Designing a minibinder against a mung bean lipid-transfer protein

A surface rich in glycine and alanine gives a binder few side chains to hold. That was the problem at this site on non-specific lipid-transfer protein 1 from Vigna radiata var. radiata, where small residues on helices lay beside a few larger aliphatic groups, glutamines and basic residues. A binder had to fit close to the backbone and cover the nonpolar surface while accommodating its polar neighbours.

The target sequence was: MTCGQVQGNLAQCIGFLQKGGVVPPSCCTGVKNILNSSRTTADRRAVCSCLKAAAGAVRGINPNNAEALPGKCGVNIPYKISTSTNCNSIN

The starting design, a helical minibinder of 94 residues, was: SFLRRRRRRRIARRAIRILRRLARRFDIDPSLRKALNAQMDKVEENPTPETIDILRIMAKWAAKNFLEKAKSPKARKEAKKLIKEFYKTIKKLA

This is the structural model for those sequences.
């Protein structure tokens, strides 16, 4: 999965990531698509790197909302999504 | 006010025209293109600070994609010029 694909799947999440509130169903579809395309350790580390780059490139993303997003979509991600996450520690 | 809202709509339409040129010229990721087009439509219908801020963020994500798809130095220079022009235009909505 490329960083362009990661960004495309998360594009509908930007409103929530910025301001919180209701997570659109299309945002959760994108989150699930990313999870379902991340079957190997290498895939998950690559997605982690893309997420860090996307978060670091934009000042309007609330890190608390980014951390909360998987839970609000009903998916279980066993690591924190933040600019400080060590992507090499993800299995 | 009516005049402030009309000015916002006019400037937003100009910025969107630049983004549509970029999206037409460079074959970026289909999911990102679809999301970007949808957000441009939302801003055209209702150019609020919120809809514009979402577009601004989405455009930053897309900018790397546009530059990646610009295969020649000439195409990359033009993509950079259009991205810069977009941000110069949308900054007027402050």
């Amino acid at each position: 999965m490329t960083c362009g694909q990661v960004q495309g799947n998360l594009a509908q999440c930007i409103g929530f990531l910025q301001k919180g509130g209701v997570v659109p169903p299309s945002c959760c579809t994108g989150v699930k698509n990313i999870l379902n395309s991340s079957r190997t350790t290498a895939d998950r580390r690559a997605v982690c790197s893309c997420l860090k780059a996307a978060a670091g490139a934009v000042r309007g993303i609330n890190p608390n909302n980014a951390e909360a997003l998987p839970g609000k979509c009903g998916v279980n991600i066993p690591y924190k999504i933040s600019t400080s996450t060590n992507c090499n520690s993800i299995n | 006010s009516f005049l402030r809202r009309r000015r916002r709509r006019r400037i937003a339409r100009r910025a969107i025209r630049i983004l549509r040129r970029l999206a037409r010229r460079f074959d970026i990721d289909p999911s990102l293109r679809k999301a970007l087009n949808a957000q441009m439509d939302k801003v055209e219908e209702n150019p609020t600070p919120e809809t514009i801020d979402i577009l601004r963020i989405m455009a930053k994500w897309a900018a790397k994609n546009f530059l990646e798809k610009a295969k020649s130095p000439k195409a990359r220079k033009e993509a950079k010029k259009l991205i810069k022009e977009f941000y110069k235009t949308i900054k007027k909505l402050a």

All structures and binding outcomes here came from computation, and none was measured in an experiment. In the starting model, the binder's third helix laid Ile54, Ile57, Met58 and Trp61 around target Ile14. Binder Asp29, in a loop, and Ser31 and Leu32, on helix 2, covered the target between Gly4 and Gly8. Mutations were always in the binder, and each mutant was built on the best design so far and compared with it.

The first mutant was D53S+K60E, both on helix 3. Asp53 had grazed target Gln18, and Lys60 had rested against target Val58. The pair was predicted to improve binding and was kept. Ser53 formed a hydrogen bond to that glutamine, while Glu60 stayed against the valine. Binder Arg56 also gained a hydrogen bond to the backbone of target Arg59, and binder Trp61 reached target Ile61. The helix may have settled more closely, though neither mutation could be credited alone.

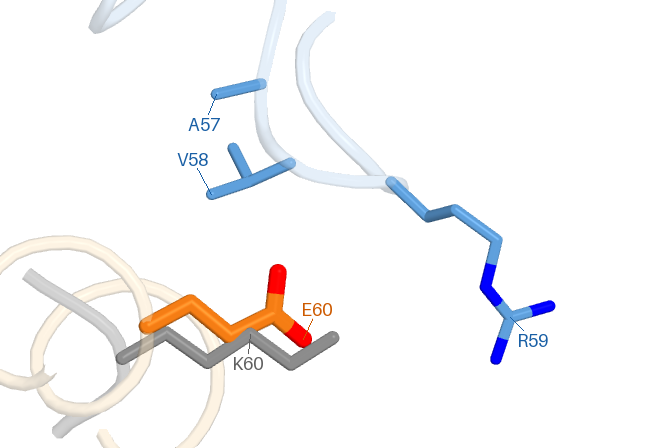
K60E beside target Ala57, Val58 and Arg59, with the old side chain gray, the new one orange and target residues blue. Throughout, dashed lines are the polar contacts of just the one model drawn; the discussion ignores those that don't recur across predictions.

A38L+F66A changed residues on helices 2 and 3 that had no lasting contact with the target. Predicted affinity decreased, and the mutant was dropped. Neither new side chain reached the target. Hydrogen bonds appeared to target Thr2 and Gln12, but binder Arg56 lost its bond and binder Leu32 left target Gln7. Altered packing within the binder may have shifted the contact face.

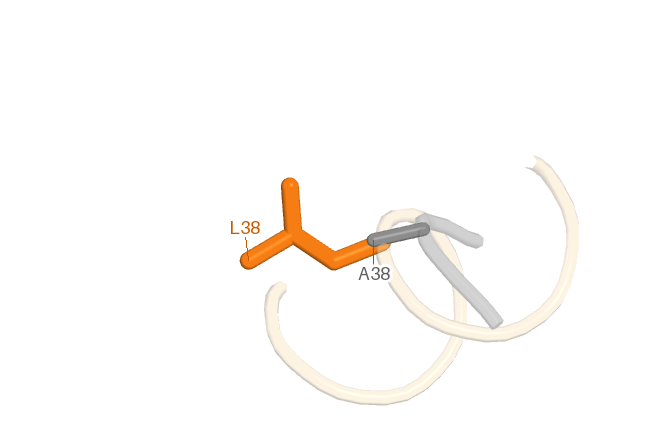
A38L, with no target residue near enough to draw.

In L32S+E50H, the original leucine had lain against target Gln7 and Gly8, while Glu50 on helix 3 had only brushed target Lys19. This was predicted to impair binding severely and was discarded. The binder could no longer be placed reliably on the target. A small polar serine probably could not cover the surface as leucine had, although His50 may have contributed.

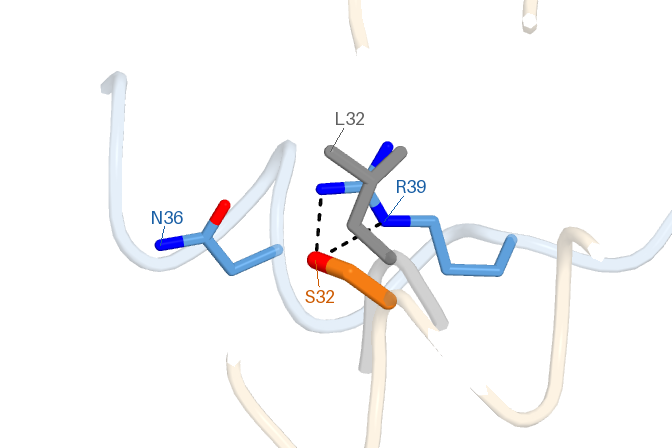
L32S, with the old binder overlaid on the new pose and target Asn36 and Arg39 drawn.

R6L+S31V+T48S altered Ser31, which had lightly touched target Gln5 and Gly8, along with residues away from the interface in helix 1 and a loop. Predicted affinity decreased slightly, so the set was not retained. Val31 sat against target Gly8, and binder Glu50 formed a salt bridge with target Lys19. These apparently useful contacts did not explain the decline.

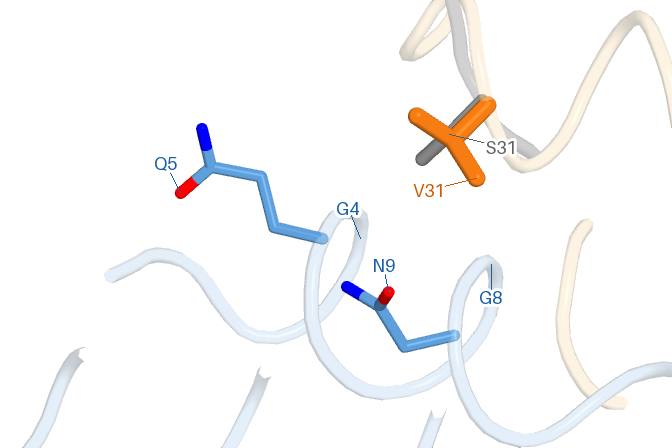
S31V near target Gly4, Gln5, Gly8 and Asn9.

A62S+T89V+I90M involved positions on helices 3 and 4 that had not engaged the target. Predicted affinity was essentially unchanged, and the best design so far stayed in place. The new residues also made no contact. Binder Ile57 left target Gly60 and binder Trp61 left target Ile61, suggesting that those loop contacts mattered little.

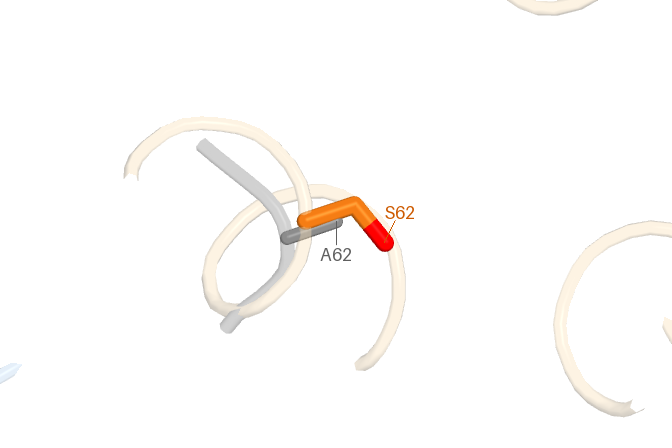
A62S, with no target residue within drawing range.

I57F+W61L+K64W changed three residues along helix 3. Ile57 had touched target Ile14, Gln18 and Gly60, and Lys64 had skimmed target Ala53. Trp61 had spread across target Gln7, Leu10, Ile14, Ala54, Val58 and Ile61, with hydrogen bonds to Gln7 and the Ala54 backbone. Predicted affinity decreased sharply, and the mutant was rejected. No dependable binding arrangement emerged. Leucine lacks both the broad ring and the side-chain NH of tryptophan, which made it a plausible cause, but crowding by the new aromatic residues was also possible.

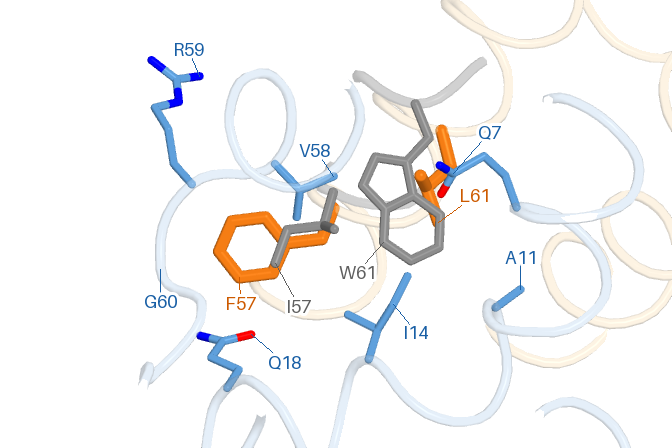
W61L and I57F with target residues including Gln7, Ile14, Gln18 and Val58.

Next came S31V+M58L+L67I. Ser31 had been in marginal contact with target Gln5 and Gly8, Met58 had covered target Ala11 and Ile14, and Leu67 on helix 3 had been clear of the target. The combination was predicted to improve binding and became the best design so far. Val31 made fuller contact with both of the serine's neighbours, and Leu58 kept the methionine's partners. Binder Asp29 gained a hydrogen bond to target Thr2, while binder Leu32 and Lys64 met target Gly4 and Ala57, respectively. Branched aliphatic groups probably suited this shallow surface, but since S31V had also appeared in a slightly poorer mutant, the gain could not be assigned to valine alone.

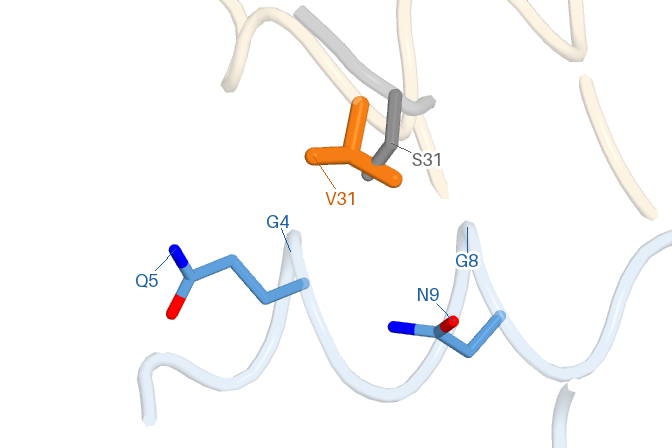
S31V alongside target Gly4, Gln5, Gly8 and Asn9.

R6L+K69N+I83F replaced noncontacting residues on helices 1, 3 and 4. It made no appreciable difference to predicted binding and was left behind. The replacements remained off the interface. Binder Lys42 gained a hydrogen bond to target Gln12, perhaps offsetting packing lost at target Gly4 and Val58.

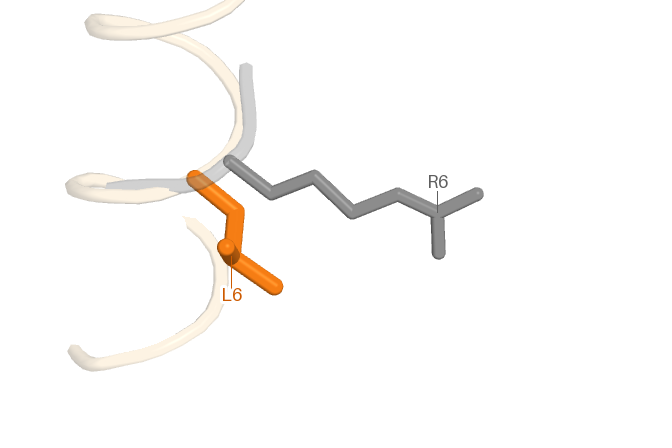
R6L, with no target residue close enough to show.

For L32H+S53H, the starting contacts were Leu32 against target Gly4 and Gln7 and a hydrogen bond from Ser53 to target Gln18. The histidines were predicted to impair binding greatly and were not kept. The binder's position became too uncertain to read contacts from. This second polar replacement of Leu32 pointed to a need for hydrocarbon there, though a ring at position 53 might also have fitted badly.

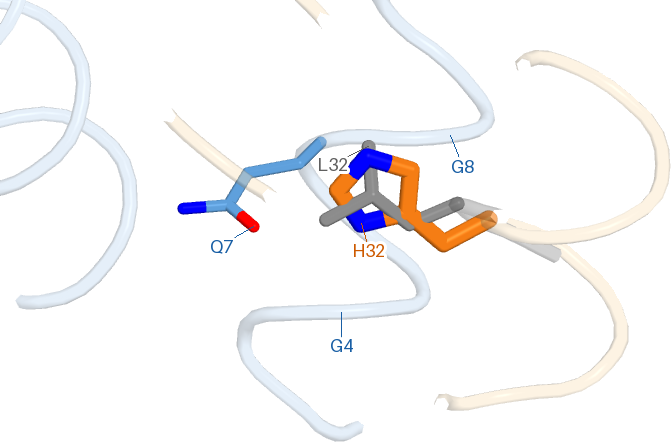
L32H near target Gly4, Gln7 and Gly8.

F66A+T89V paired mutations on helices 3 and 4, where neither old residue had held the target. Predicted affinity increased slightly, and both were carried forward. The new residues made no direct contact, while binder Lys42 bonded to target Gln12 and binder Trp61 lost touch with target Leu10. Any benefit was presumably indirect. The result also suggested that the earlier decline with F66A owed something to A38L or to the surrounding sequence.

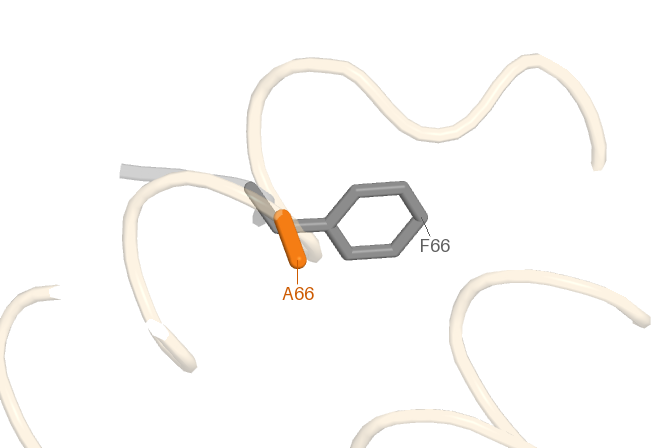
F66A, with no target residue in drawing distance.

I16V+D41K+N46D changed helix 1, helix 2 and a loop, all at positions without a steady target partner. Predicted affinity held about level, and the mutations were not adopted. None created a contact. The bond from binder Lys42 to target Gln12 disappeared, so it was probably worth little.

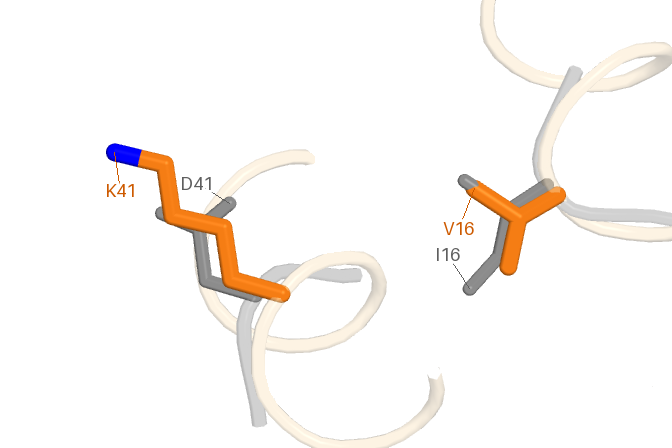
I16V and D41K, with no target residue near enough to include.

S53D+E60K restored two starting residues, at a point when Ser53 bonded to target Gln18 and Glu60 leaned on target Val58. Predicted binding was about the same, so Ser53 and Glu60 stayed. Asp53 now made the hydrogen bond too, and Lys60 lay against target Ala57. Either short polar residue seemed adequate at position 53, and the earlier advantage of serine with glutamate apparently depended on the rest of the design.

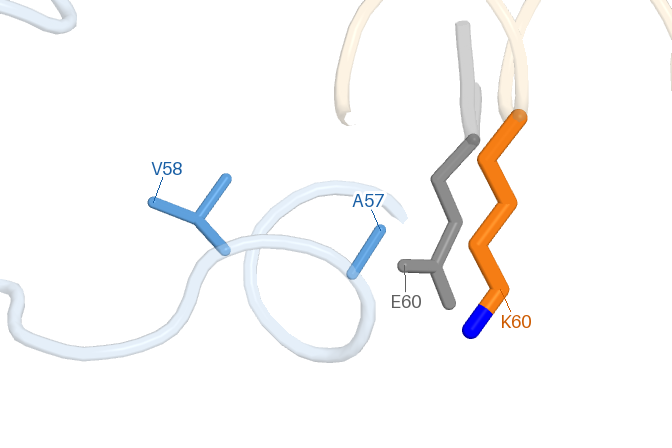
E60K beside target Ala57 and Val58.

P49L+T51N+R76K altered the beginning of helix 3 and a position on helix 4, none previously in steady contact with the target. The set was predicted to improve binding slightly and was retained. The new side chains stayed off the target, and the bond from binder Lys42 to target Gln12 was lost. The contacts offered no explanation for the gain.

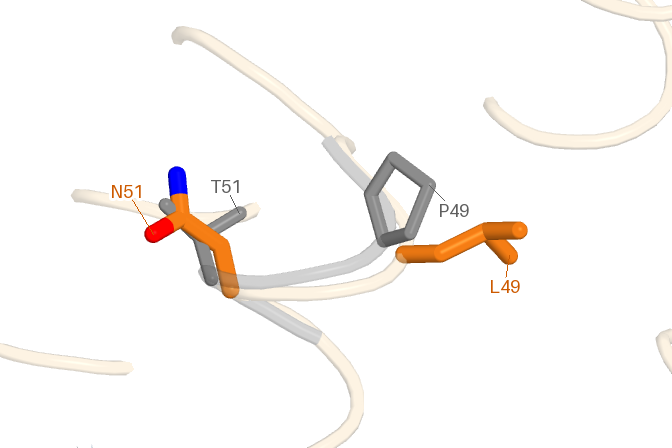
P49L and T51N, with no target residue close enough to draw.

S53E+I54E+W61F acted on the contact face of helix 3. Ser53 had bonded to target Gln18, Ile54 had covered target Ile14 and Gly15, and Trp61 had touched target Gln7, Ile14 and Ala54 while bonding to the alanine's backbone. A large decrease in predicted affinity ruled this mutant out. The glutamates kept their predecessors' partners, but Phe61 lacked the backbone bond and the contact with target Ile14. Binder Arg56 also came close to the similarly charged target Arg59. That repulsion, the missing tryptophan interactions and a carboxylate at position 54 against nonpolar surface could each have been costly.

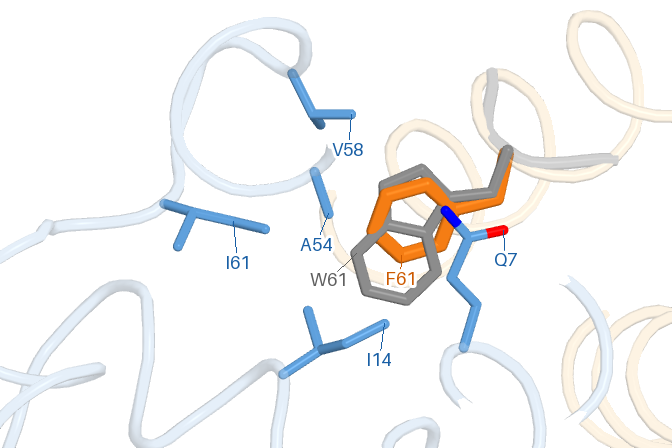
W61F among target Gln7, Ile14, Ala54, Val58 and Ile61.

V31I+I57Y enlarged Val31, which had rested on target Gln5 and Gly8, and Ile57, which had met target Ile14 and Val58. It was predicted to impair binding heavily and was set aside. The model gave no trustworthy placement of the binder. As with Phe57 earlier, an aromatic ring may have been too bulky for this spot, although the effect of Ile31 could not be separated.

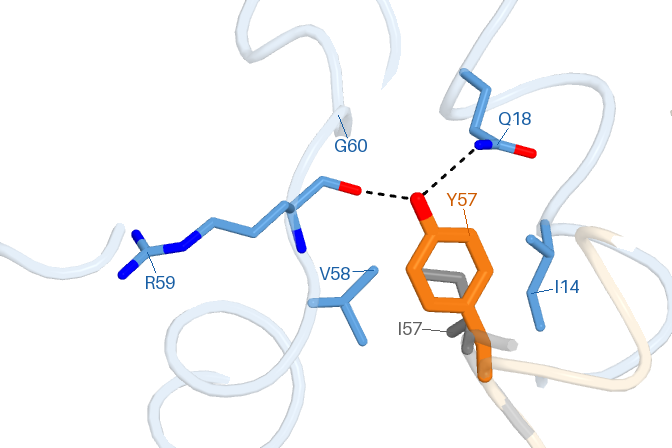
I57Y near target Ile14, Gln18, Val58, Arg59 and Gly60.

In S53E+I57L+K64Q, the old residues had respectively bonded to target Gln18, touched target Ile14 and Val58, and grazed target Ala57. Predicted affinity decreased steeply, and the best design so far was unchanged. Leu57 preserved the isoleucine's contacts, and Gln64 added hydrogen bonds to target Gln7 and the backbone of target Ala53. However, Glu53 only skimmed target Gln18, some packing on target Gly15 and Val58 was lost, and binder Arg56 again approached target Arg59. The recurrence suggested that Glu53 disturbed this edge of the interface.

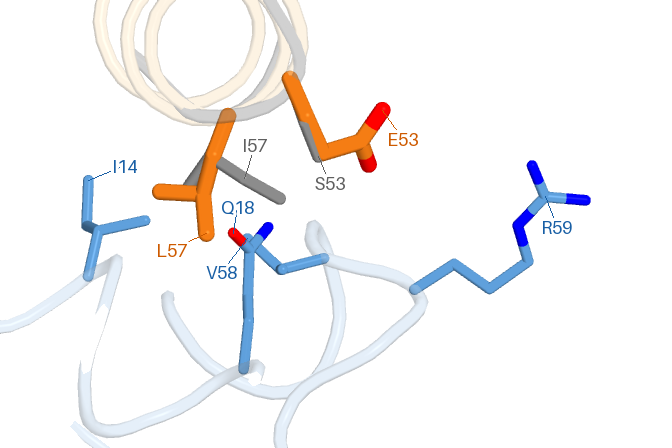
I57L and S53E with target Ile14, Gln18, Val58 and Arg59.

D29L+E50W+W61L replaced Asp29, which had bonded to target Thr2 and touched target Gly4, and Glu50, which had just reached target Lys19. It also replaced Trp61, seated against target Gln7, Ile14 and Ala54. These mutations were predicted to impair binding drastically and were dropped. The complex had no well-defined arrangement, as in the other mutant containing W61L. Loss of the tryptophan was a likely cause, possibly compounded by removal of the aspartate's hydrogen bond.

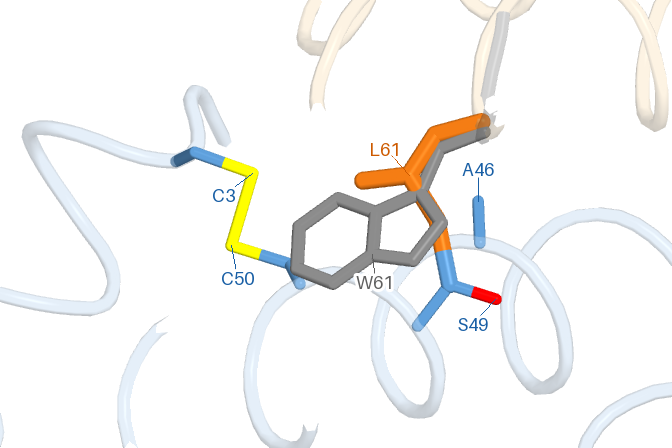
W61L, with the old binder overlaid on the new pose and target Cys3, Ala46, Ser49 and Cys50 drawn.

L32A+Q39L changed helix 2, where Leu32 had contacted target Gly4 and Gln7 and Gln39 had no regular partner. Predicted affinity decreased by a wide margin, and the pair was rejected. Ala32 reached only the glycine, and Leu39 made no contact. Despite some gains elsewhere, binder Val31 lost target Gln5 and binder Arg56 lost its hydrogen bond. Position 32 seemed to need reach as well as nonpolar character, though an indirect effect of Leu39 remained possible.

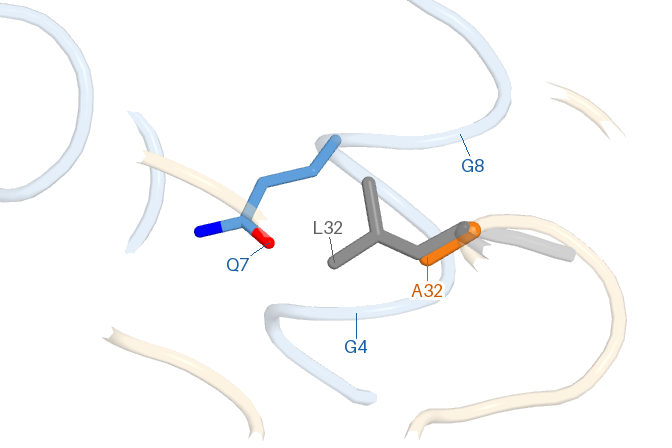
L32A beside target Gly4, Gln7 and Gly8.

V31S+S53E+N65D replaced Val31, which had lain on target Gln5 and Gly8, Ser53, which had bonded to target Gln18, and Asn65 on helix 3, which had brushed target Gly4. The mutant was predicted to impair binding strongly and was not kept. Ser31 and Glu53 made only glancing contacts, and Asp65 made no steady one. Packing was lost at target Gln7 and Gly15, and binder Arg56 exchanged its backbone bond to target Arg59 for a close approach of their positive charges. Both ends of the interface had probably loosened.

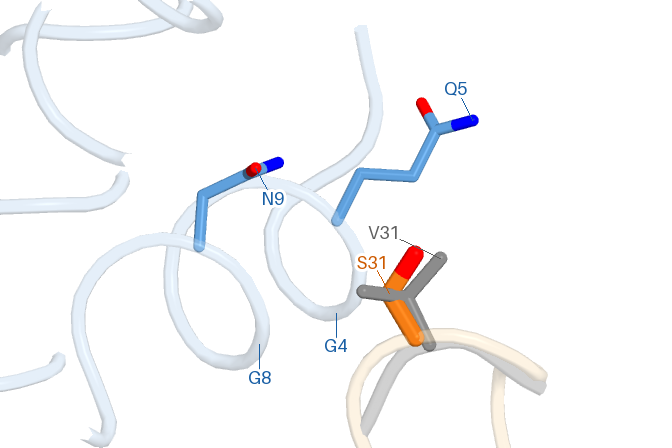
V31S near target Gly4, Gln5, Gly8 and Asn9.

The best design overall combined D53S+K60E, S31V+M58L+L67I, F66A+T89V and P49L+T51N+R76K. Its predicted binding was far better than that of the starting design, and its interface was modelled with confidence.

Its sequence was: SFLRRRRRRRIARRAIRILRRLARRFDIDPVLRKALNAQMDKVEENPTLENISILRILAEWAAKNAIEKAKSPKAKKEAKKLIKEFYKVIKKLA

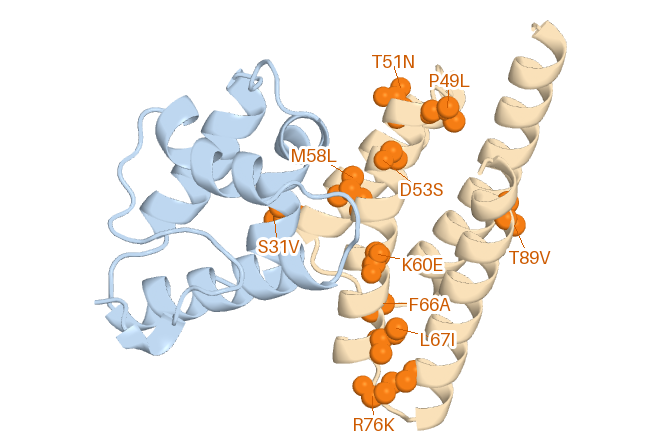
The whole final complex, with the target pale blue, the binder pale orange and side chains that differ from the start shown as orange spheres.

Taken together, the predictions favored a nonpolar face on binder helix 3, with Ile54, Ile57, Leu58 and Trp61 gathered around target Ile14 and the tryptophan bonded to the backbone of target Ala54. They also favored a second patch, with binder Val31 and Leu32 over the target's Gly4 to Gly8 stretch and binder Asp29 bonded to target Thr2. At the polar edge, the preference was for a short side chain at binder position 53, serine or aspartate, to meet target Gln18, with binder Arg56 bonded to the backbone of target Arg59. Binder position 60 accepted either charge, and mutations away from the interface mostly had small effects or none.

The changes to avoid in the binder, according to the predictions, were a small or polar residue at 32, glutamate or histidine at 53, an acidic residue at 54, an aromatic ring at 57, and leucine or phenylalanine at 61. Each was tested only alongside other mutations, so the warnings that recurred, at 32, 53, 57 and 61, were the best supported. Extra hydrogen bonds at the margins did not rescue predicted affinity when these central positions were disturbed.